Q: The target is a DUF1440 domain-containing protein from Ramlibacter: MVSWKQSLRDGALAGSIASILSAAVLLTHRKPAAPVNAISHWVWGDPALAKDKPSWRHTAVGYLIHHAASLFWSTLHARAWGKPRSAPQAVAQAAVTAATAAFVDYKLTPHRSTPGFEHRLTRGQLTAVYVMFAVGLALGSRRFRR

The starting minibinder is: NEEEKEERKAMAEFMLKMSEIFVIVYEAMLEEVEDDDDDDDDDDEDDEELKELLKAAIEAEKLAMEFFKKIIKAL

A model of the two together, with the target as the first chain:
Amino acid sequence: MVSWKQSLRDGALAGSIASILSAAVLLTHRKPAAPVNAISHWVWGDPALAKDKPSWRHTAVGYLIHHAASLFWSTLHARAWGKPRSAPQAVAQAAVTAATAAFVDYKLTPHRSTPGFEHRLTRGQLTAVYVMFAVGLALGSRRFRR
Amino acid sequence: NEEEKEERKAMAEFMLKMSEIFVIVYEAMLEEVEDDDDDDDDDDEDDEELKELLKAAIEAEKLAMEFFKKIIKAL
């Protein structure tokens, strides 16, 4: 069984890649700062959900929270699965983690603690965010130590 | 359209700057942990795991910087 210390280390790399790739999807948005600003509703409340322009107050806070949440899920991912045996297994395990994260974020999390960007993204865009998150986890997981 | 491209470029430049800041912060934290190794005989595997965590995060953010630079250049 993989230790929590090793899971944290492995999760930091995979989580960073996953965070970056999923955030890059947001650059295809018509107003790319808007979904990131929405994440900052954790700190600023519902007004952040309507902010369209980049700002240190909303955009930096939102990106920081996104990065932290990605590290959280990637650490759990590393703990649950460890190093995948093959590339298809890496993808399947990452898909399960991403689906779990979406389910928790969307069904089990209070309004204040949801990612927030679900209010600014189409369903296709939201799906792409979680798909790219899974891709990042799969890529990072190939570098896990066991 | 051109307005949307400009907004995407501005956001990509923001993300690049955020990654640069994370690298600076993580490198400062890594240096702090390395300095404490000299003074703390009670440290164990936890300090080594923290160092590895910081190094992994720095590597990932540097890759992100290259990724965002390529996006900015393409826009």

A: All structures and binding changes here are computed predictions, not measurements.

Q: What does mutating the binder's arginine 8 to methionine and glutamate 52 to aspartate do to affinity?

A: It lowers predicted affinity. Neither design settles into a reliable pose, so contacts cannot explain why. The starting design remains the template, the best design so far.

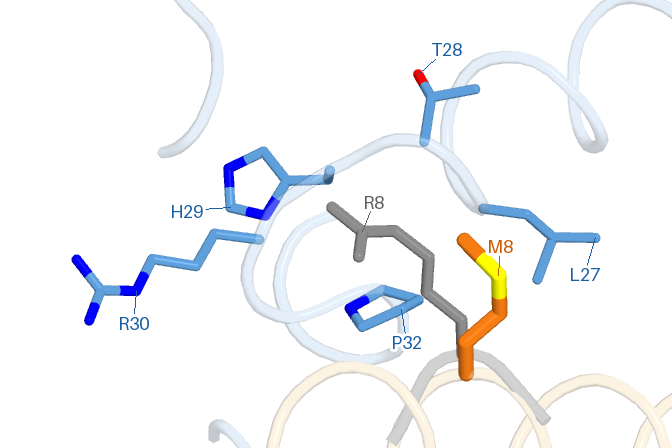
Arginine 8 to methionine near target Leu27 and Pro32, with the old side chain gray, the new one orange and target residues blue. These views use one predicted model apiece and draw its polar contacts as dashes; only those that persist from model to model count as bonds in the text.

Q: Is a variant with methionine 15 to phenylalanine and glutamate 61 to histidine stronger, weaker or unchanged?

A: Stronger, in the prediction, and a defined pose appears. On helix 1, Phe15 nestles against the target's Ala23, Leu27, Val36 and Tyr63, a largely hydrophobic patch suited to an aromatic ring. On helix 2, His61 hydrogen-bonds to target His67. Either could drive the gain, and both enter the template.

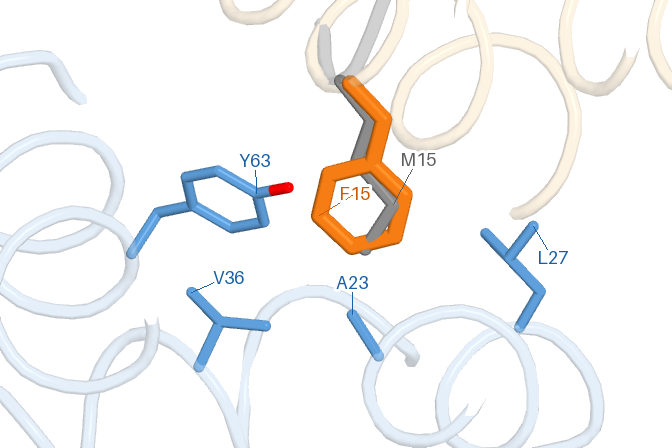
Methionine 15 to phenylalanine, with target Ala23, Leu27, Val36 and Tyr63.

Q: Is serine 19 to asparagine better, worse or equivalent?

A: Equivalent, as modelled. Ser19 has no consistent partner, while Asn19 hydrogen-bonds to target Tyr63. That bond may only repay the cost of shedding water. The template keeps serine.

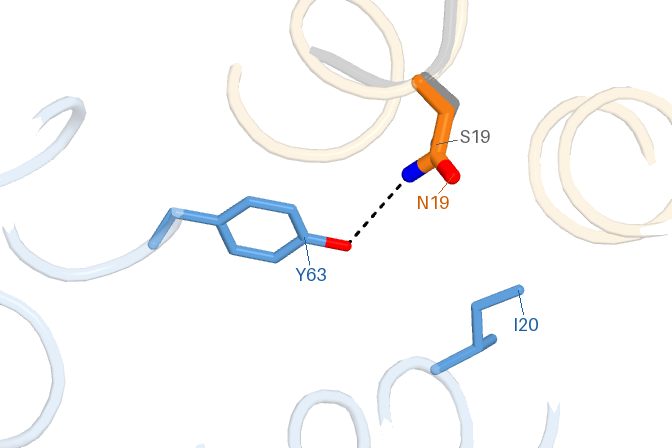
Serine 19 to asparagine, with target Ile20 and Tyr63.

Q: How do methionine 11 to asparagine and glutamate 52 to serine affect affinity?

A: Predicted affinity falls sharply, and the template stands. Met11 lies against the target's Leu27, Pro32, Ala33, Val36 and Thr59, while Glu52 forms salt bridges with target Arg9 and Arg145. Short, neutral polar replacements probably sacrifice both the hydrophobic fit and the charge pairing, though the variant has no dependable pose.

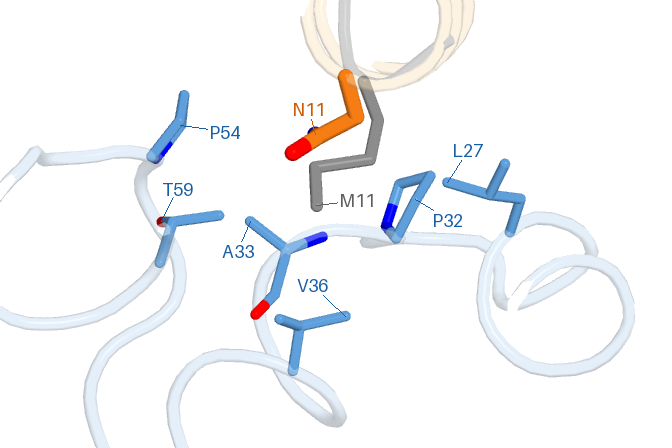
Methionine 11 to asparagine, with target Leu27, Pro32, Ala33, Val36 and Thr59.

Q: Where does glutamate 7 to glutamine fall: stronger, weaker or no change?

A: No meaningful change is predicted. Glu7 only grazes the target's Arg30, Lys31, Pro32 and Lys53, and Gln7 rests against Pro32. The charge seems dispensable, but the template keeps it.

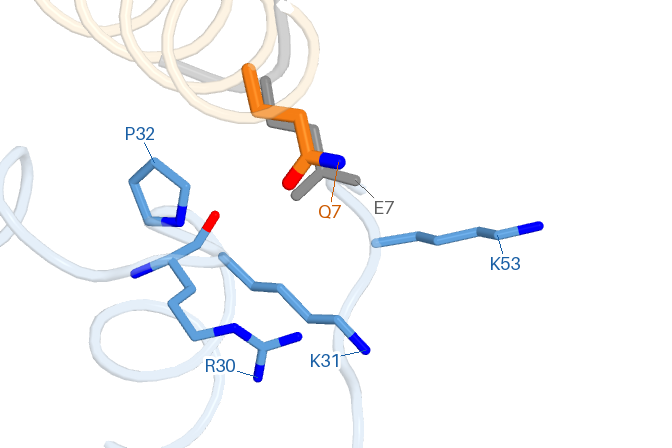
Glutamate 7 to glutamine, with target Arg30, Lys31, Pro32 and Lys53.

Q: How does arginine 8 to isoleucine compare with the template?

A: It is a worse predicted binder, so arginine stays. Arg8 hydrogen-bonds to the backbone of target Leu27, Thr28 and His29, where a helix runs into a loop. Isoleucine's side chain cannot donate those bonds, which may explain why the pose becomes uncertain.

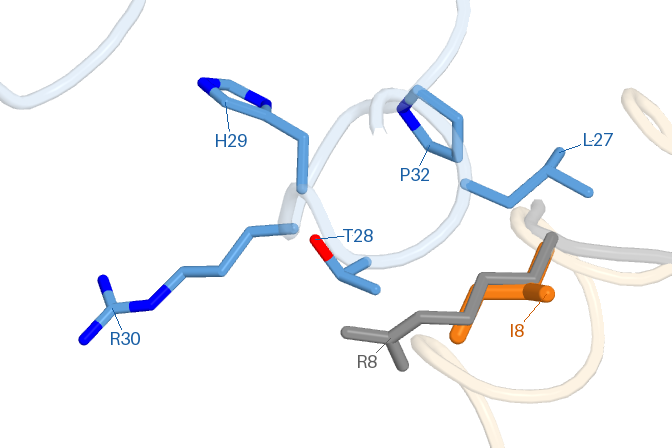
Arginine 8 to isoleucine, with target Leu27, Thr28 and His29.

Q: What happens with arginine 8 to valine, methionine 18 to leucine and histidine 61 to arginine?

A: Computed affinity drops steeply, with no reliable pose, and none is kept. Valine cannot make Arg8's hydrogen bonds. Branched leucine may fit less well where Met18 meets target Trp56, Ala60, Tyr63 and Leu64, and arginine may be too long to replace His61 beside target His67. Their effects cannot be separated.

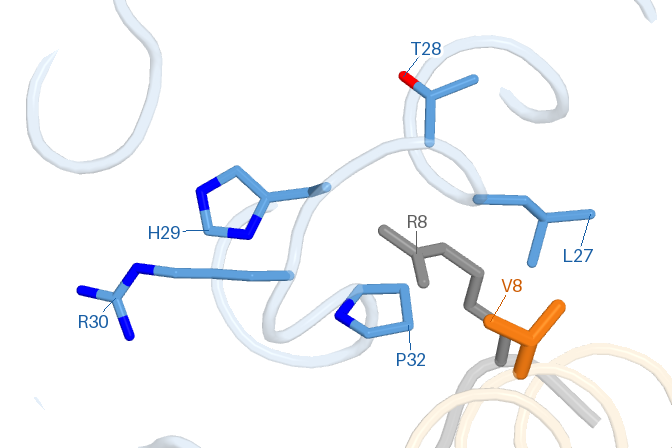
Arginine 8 to valine, laid onto the template's pose, with target Leu27, Thr28 and His29.

Q: Stronger, weaker or unchanged: glutamate 4 to tyrosine, aspartate 46 to tryptophan, glutamate 52 to tyrosine and alanine 57 to glutamine?

A: Weaker, by prediction, so the template holds. Glu4 touches target Arg30, and Ala57 has no stable contact. Asp46 pairs with target Lys5, and Glu52 with target Arg9 and Arg145. Losing those salt bridges is a plausible cause, but the variant's placement is unresolved.

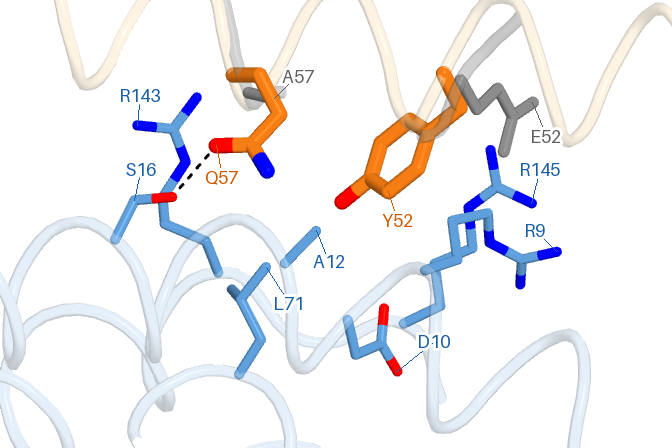
Glutamate 52 to tyrosine and alanine 57 to glutamine, with target Arg9, Ser16 and Arg145.

Q: Is the binder better or worse with phenylalanine 14 to leucine, phenylalanine 15 to methionine, methionine 18 to valine and histidine 61 to phenylalanine?

A: Worse, as computed, with no clear pose, and the template is unchanged. Phe14 covers target Trp56, Thr59 and Ala60, alongside the binder's Phe15 and Met18. Shrinking all three probably loosens that packing, while Phe61 cannot hydrogen-bond as histidine does.

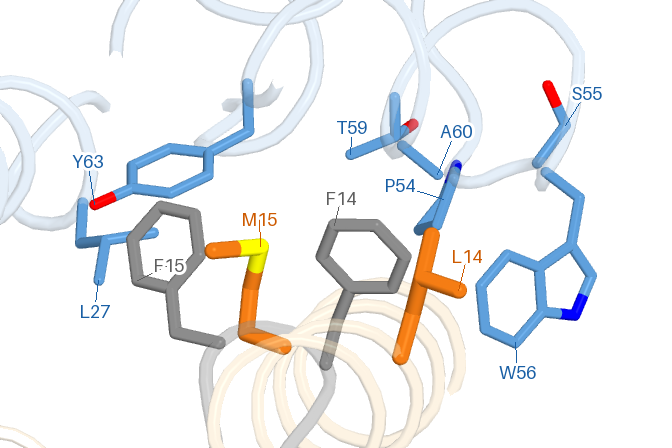
Phenylalanine 14 to leucine and phenylalanine 15 to methionine, with target Leu27, Trp56, Thr59 and Tyr63.

Q: What do glutamate 49 to methionine, glutamate 52 to glutamine and alanine 64 to glutamine do to affinity?

A: They greatly lower expected affinity and are dropped. Glu49 lies against target Lys5, and Ala64 against target Ile20. The variant removes negative charge beside a basic patch, including Glu52's salt bridges, and Gln64 may crowd Ile20. Without a trustworthy pose, both explanations are inferences.

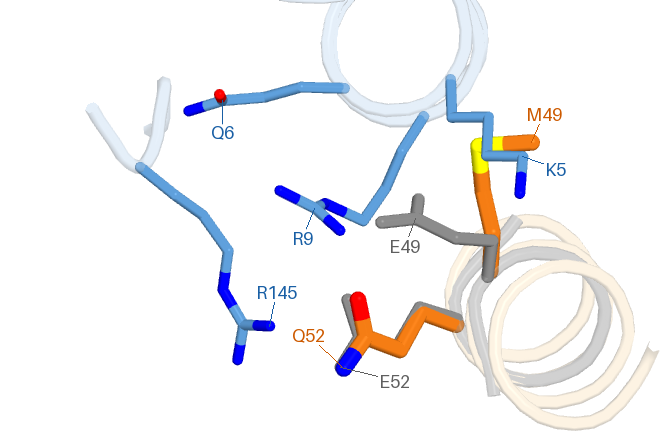
Glutamate 49 to methionine and glutamate 52 to glutamine, laid onto the template's pose, with target Lys5, Gln6, Arg9 and Arg145.

Q: Does alanine 56 to asparagine make binding stronger, weaker or no different?

A: Stronger, in the model. Ala56 hardly reaches target Arg9 and Leu13. Asn56 hydrogen-bonds to the Arg9 backbone and leans on Leu13, so its extra length and amide apparently bridge a gap. It joins the template.

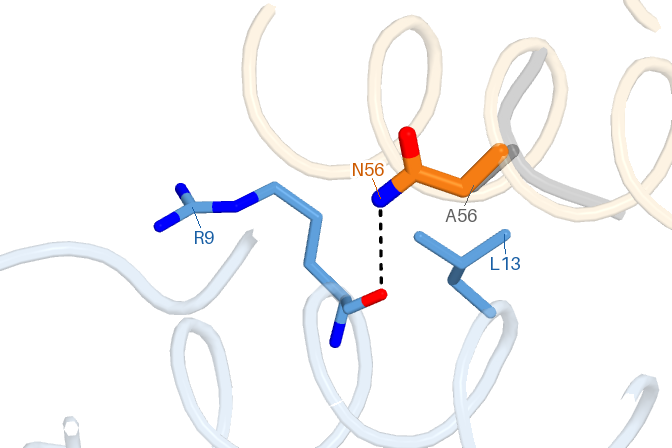
Alanine 56 to asparagine, with target Arg9 and Leu13.

Q: Better, worse or equivalent: glutamate 13 to lysine, glutamate 49 to leucine and leucine 53 to alanine?

A: Better predicted binding, and all three carry forward. Position 13 has no lasting target contact either way. Leu49 gives up a salt bridge to target Arg9 but lies along Lys5, Gln6 and Arg9, whose carbon chains can suit leucine. Ala53 keeps contact with target Arg9 while releasing Leu8 and Ala12. Elsewhere, binder Tyr26 gains a hydrogen bond to target His67, and binder Glu4 loses a salt bridge to target Arg30. No single mutation can take the credit.

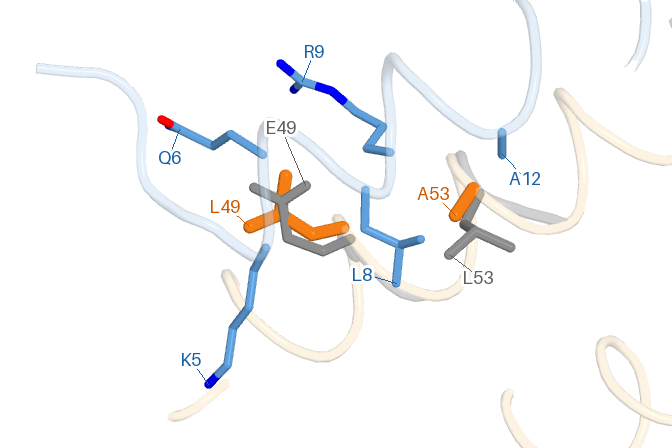
Glutamate 49 to leucine and leucine 53 to alanine, with target Lys5, Gln6, Leu8, Arg9 and Ala12.

Q: How does affinity respond to arginine 8 to lysine, alanine 53 to leucine and asparagine 56 to valine?

A: Modelled affinity falls far below the template's, so none stays. Lys8 and Val56 still touch the target but lose their hydrogen bonds to its backbone, and binder Tyr26 loses its bond too. Leu53 regains target Leu8, and salt bridges form with target Arg30 and Lys31, but these apparently cannot compensate.

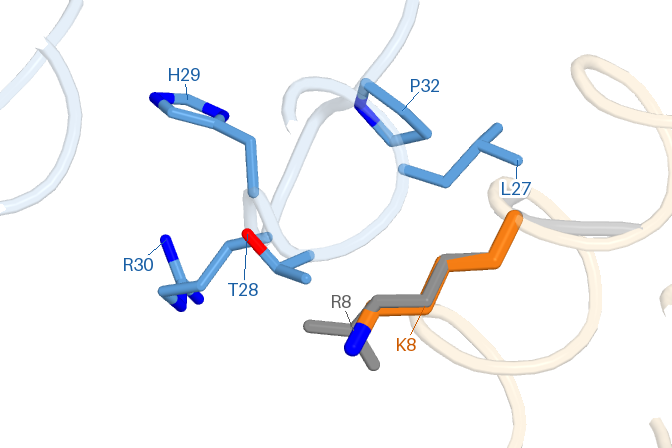
Arginine 8 to lysine, with target Leu27, Thr28, His29 and Pro32.

Q: Where do glutamate 4 to valine, aspartate 38 to glutamate, alanine 64 to glycine and methionine 65 to glutamate land: stronger, weaker or unchanged?

A: Stronger, as predicted, making this the template. Val4 retains contact with target Arg30, Gly64 only brushes target Ile20, and positions 38 and 65 have no regular partners. The binder's Glu7, Arg8 and Ala60 gain packing against target Pro32, Thr28 and Ser16, respectively. The helices may settle closer, but the cause is unclear.

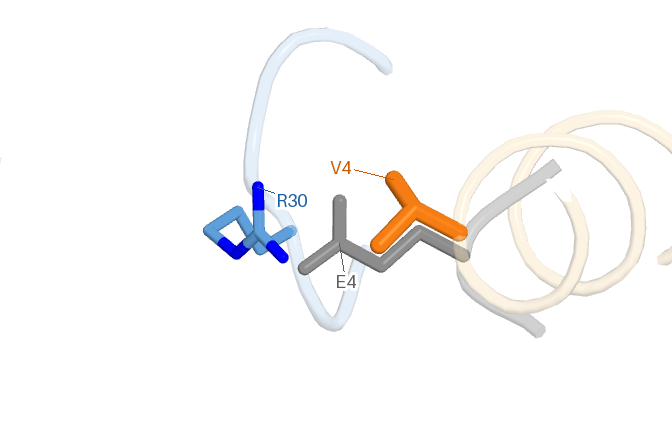
Glutamate 4 to valine, with target Arg30.

Q: How does aspartate 35 to glutamate rate?

A: Equivalent in computed binding. Neither side chain consistently reaches the target, and the charge is conserved. Aspartate stays.

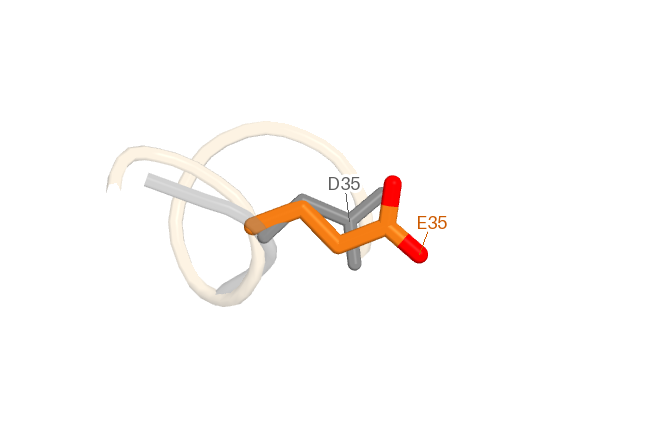
Aspartate 35 to glutamate, with no target residue near enough to draw.

Q: What do phenylalanine 14 to tyrosine, asparagine 56 to valine, phenylalanine 67 to lysine and isoleucine 71 to histidine do?

A: They sharply reduce predicted affinity, leaving no convincing pose, and the template stands. Phe67 covers target Ile20, Leu21 and Ala24, Ile71 meets target Leu27, and Phe14 rests on target Thr59 and Ala60. More polar groups probably suit these surfaces poorly, and valine cannot supply Asn56's hydrogen bond.

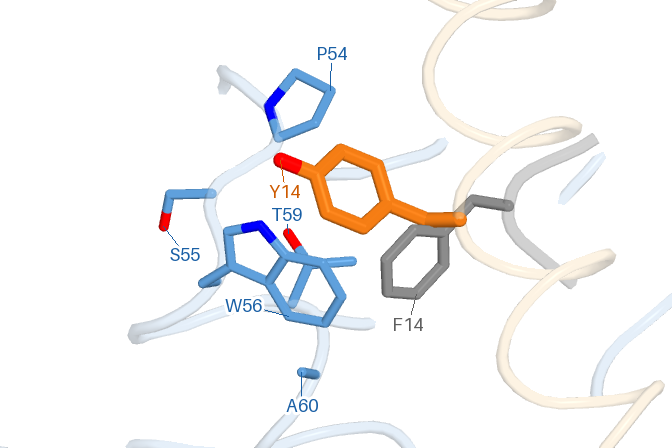
Phenylalanine 14 to tyrosine, with target Trp56, Thr59 and Ala60.

Q: Is lysine 55 to glutamate stronger, weaker or the same?

A: About the same, by prediction. Neither residue holds a target contact, which probably makes the charge reversal harmless. Lysine stays.

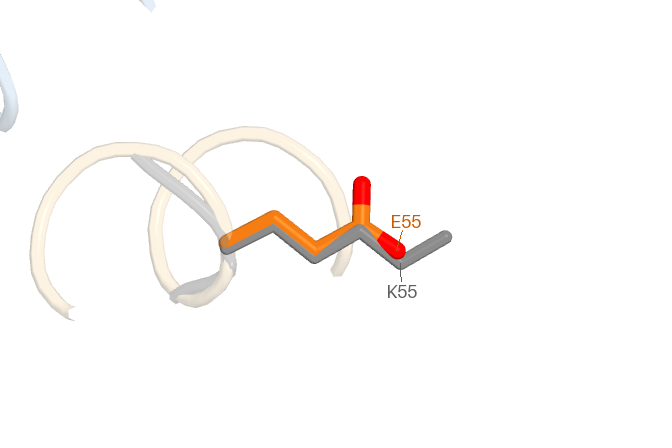
Lysine 55 to glutamate, with no target residue near enough to draw.

Q: Which design is best overall?

A: The template carrying Val4, Lys13, Phe15, Glu38, Leu49, Ala53, Asn56, His61, Gly64 and Glu65. It has a confidently modelled interface and far better predicted binding than the start: NEEVKEERKAMAKFFLKMSEIFVIVYEAMLEEVEDDDEDDDDDDEDDELLKEALKNAIEAHKLGEEFFKKIIKAL

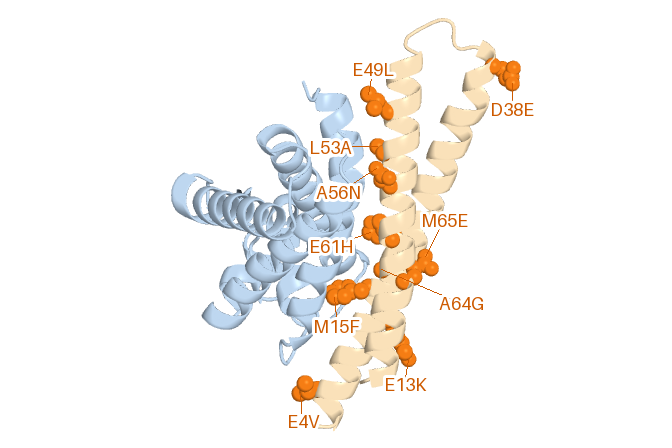
The final complex, with the target pale blue, the binder pale orange and side chains that differ from the start as orange spheres.

Q: What does this target want from a binder?

A: The predictions favor a hydrophobic center with polar anchors. The binder's Met11, Phe14, Phe15, Met18 and Phe22 cover the target around Leu27, Val36, Ala60 and Tyr63, while its Phe67, Phe68 and Ile71 cover target Ile20 through Leu27. Arginine at 8 and asparagine at 56 bond to the target's backbone, and single mutations support both. Binder Tyr26 and His61 hydrogen-bond to target His67, and acidic side chains at 46, 52 and 59 pair with target Lys5, Arg9, Arg143 and Arg145.

Combined mutations give less certain support to leucine at 49 and small residues at 53 and 64. The predictions argue against shrinking the hydrophobic side chains of helix 1, making the center polar, removing Glu52's charge, or replacing the backbone-bonding anchors with side chains that merely pack.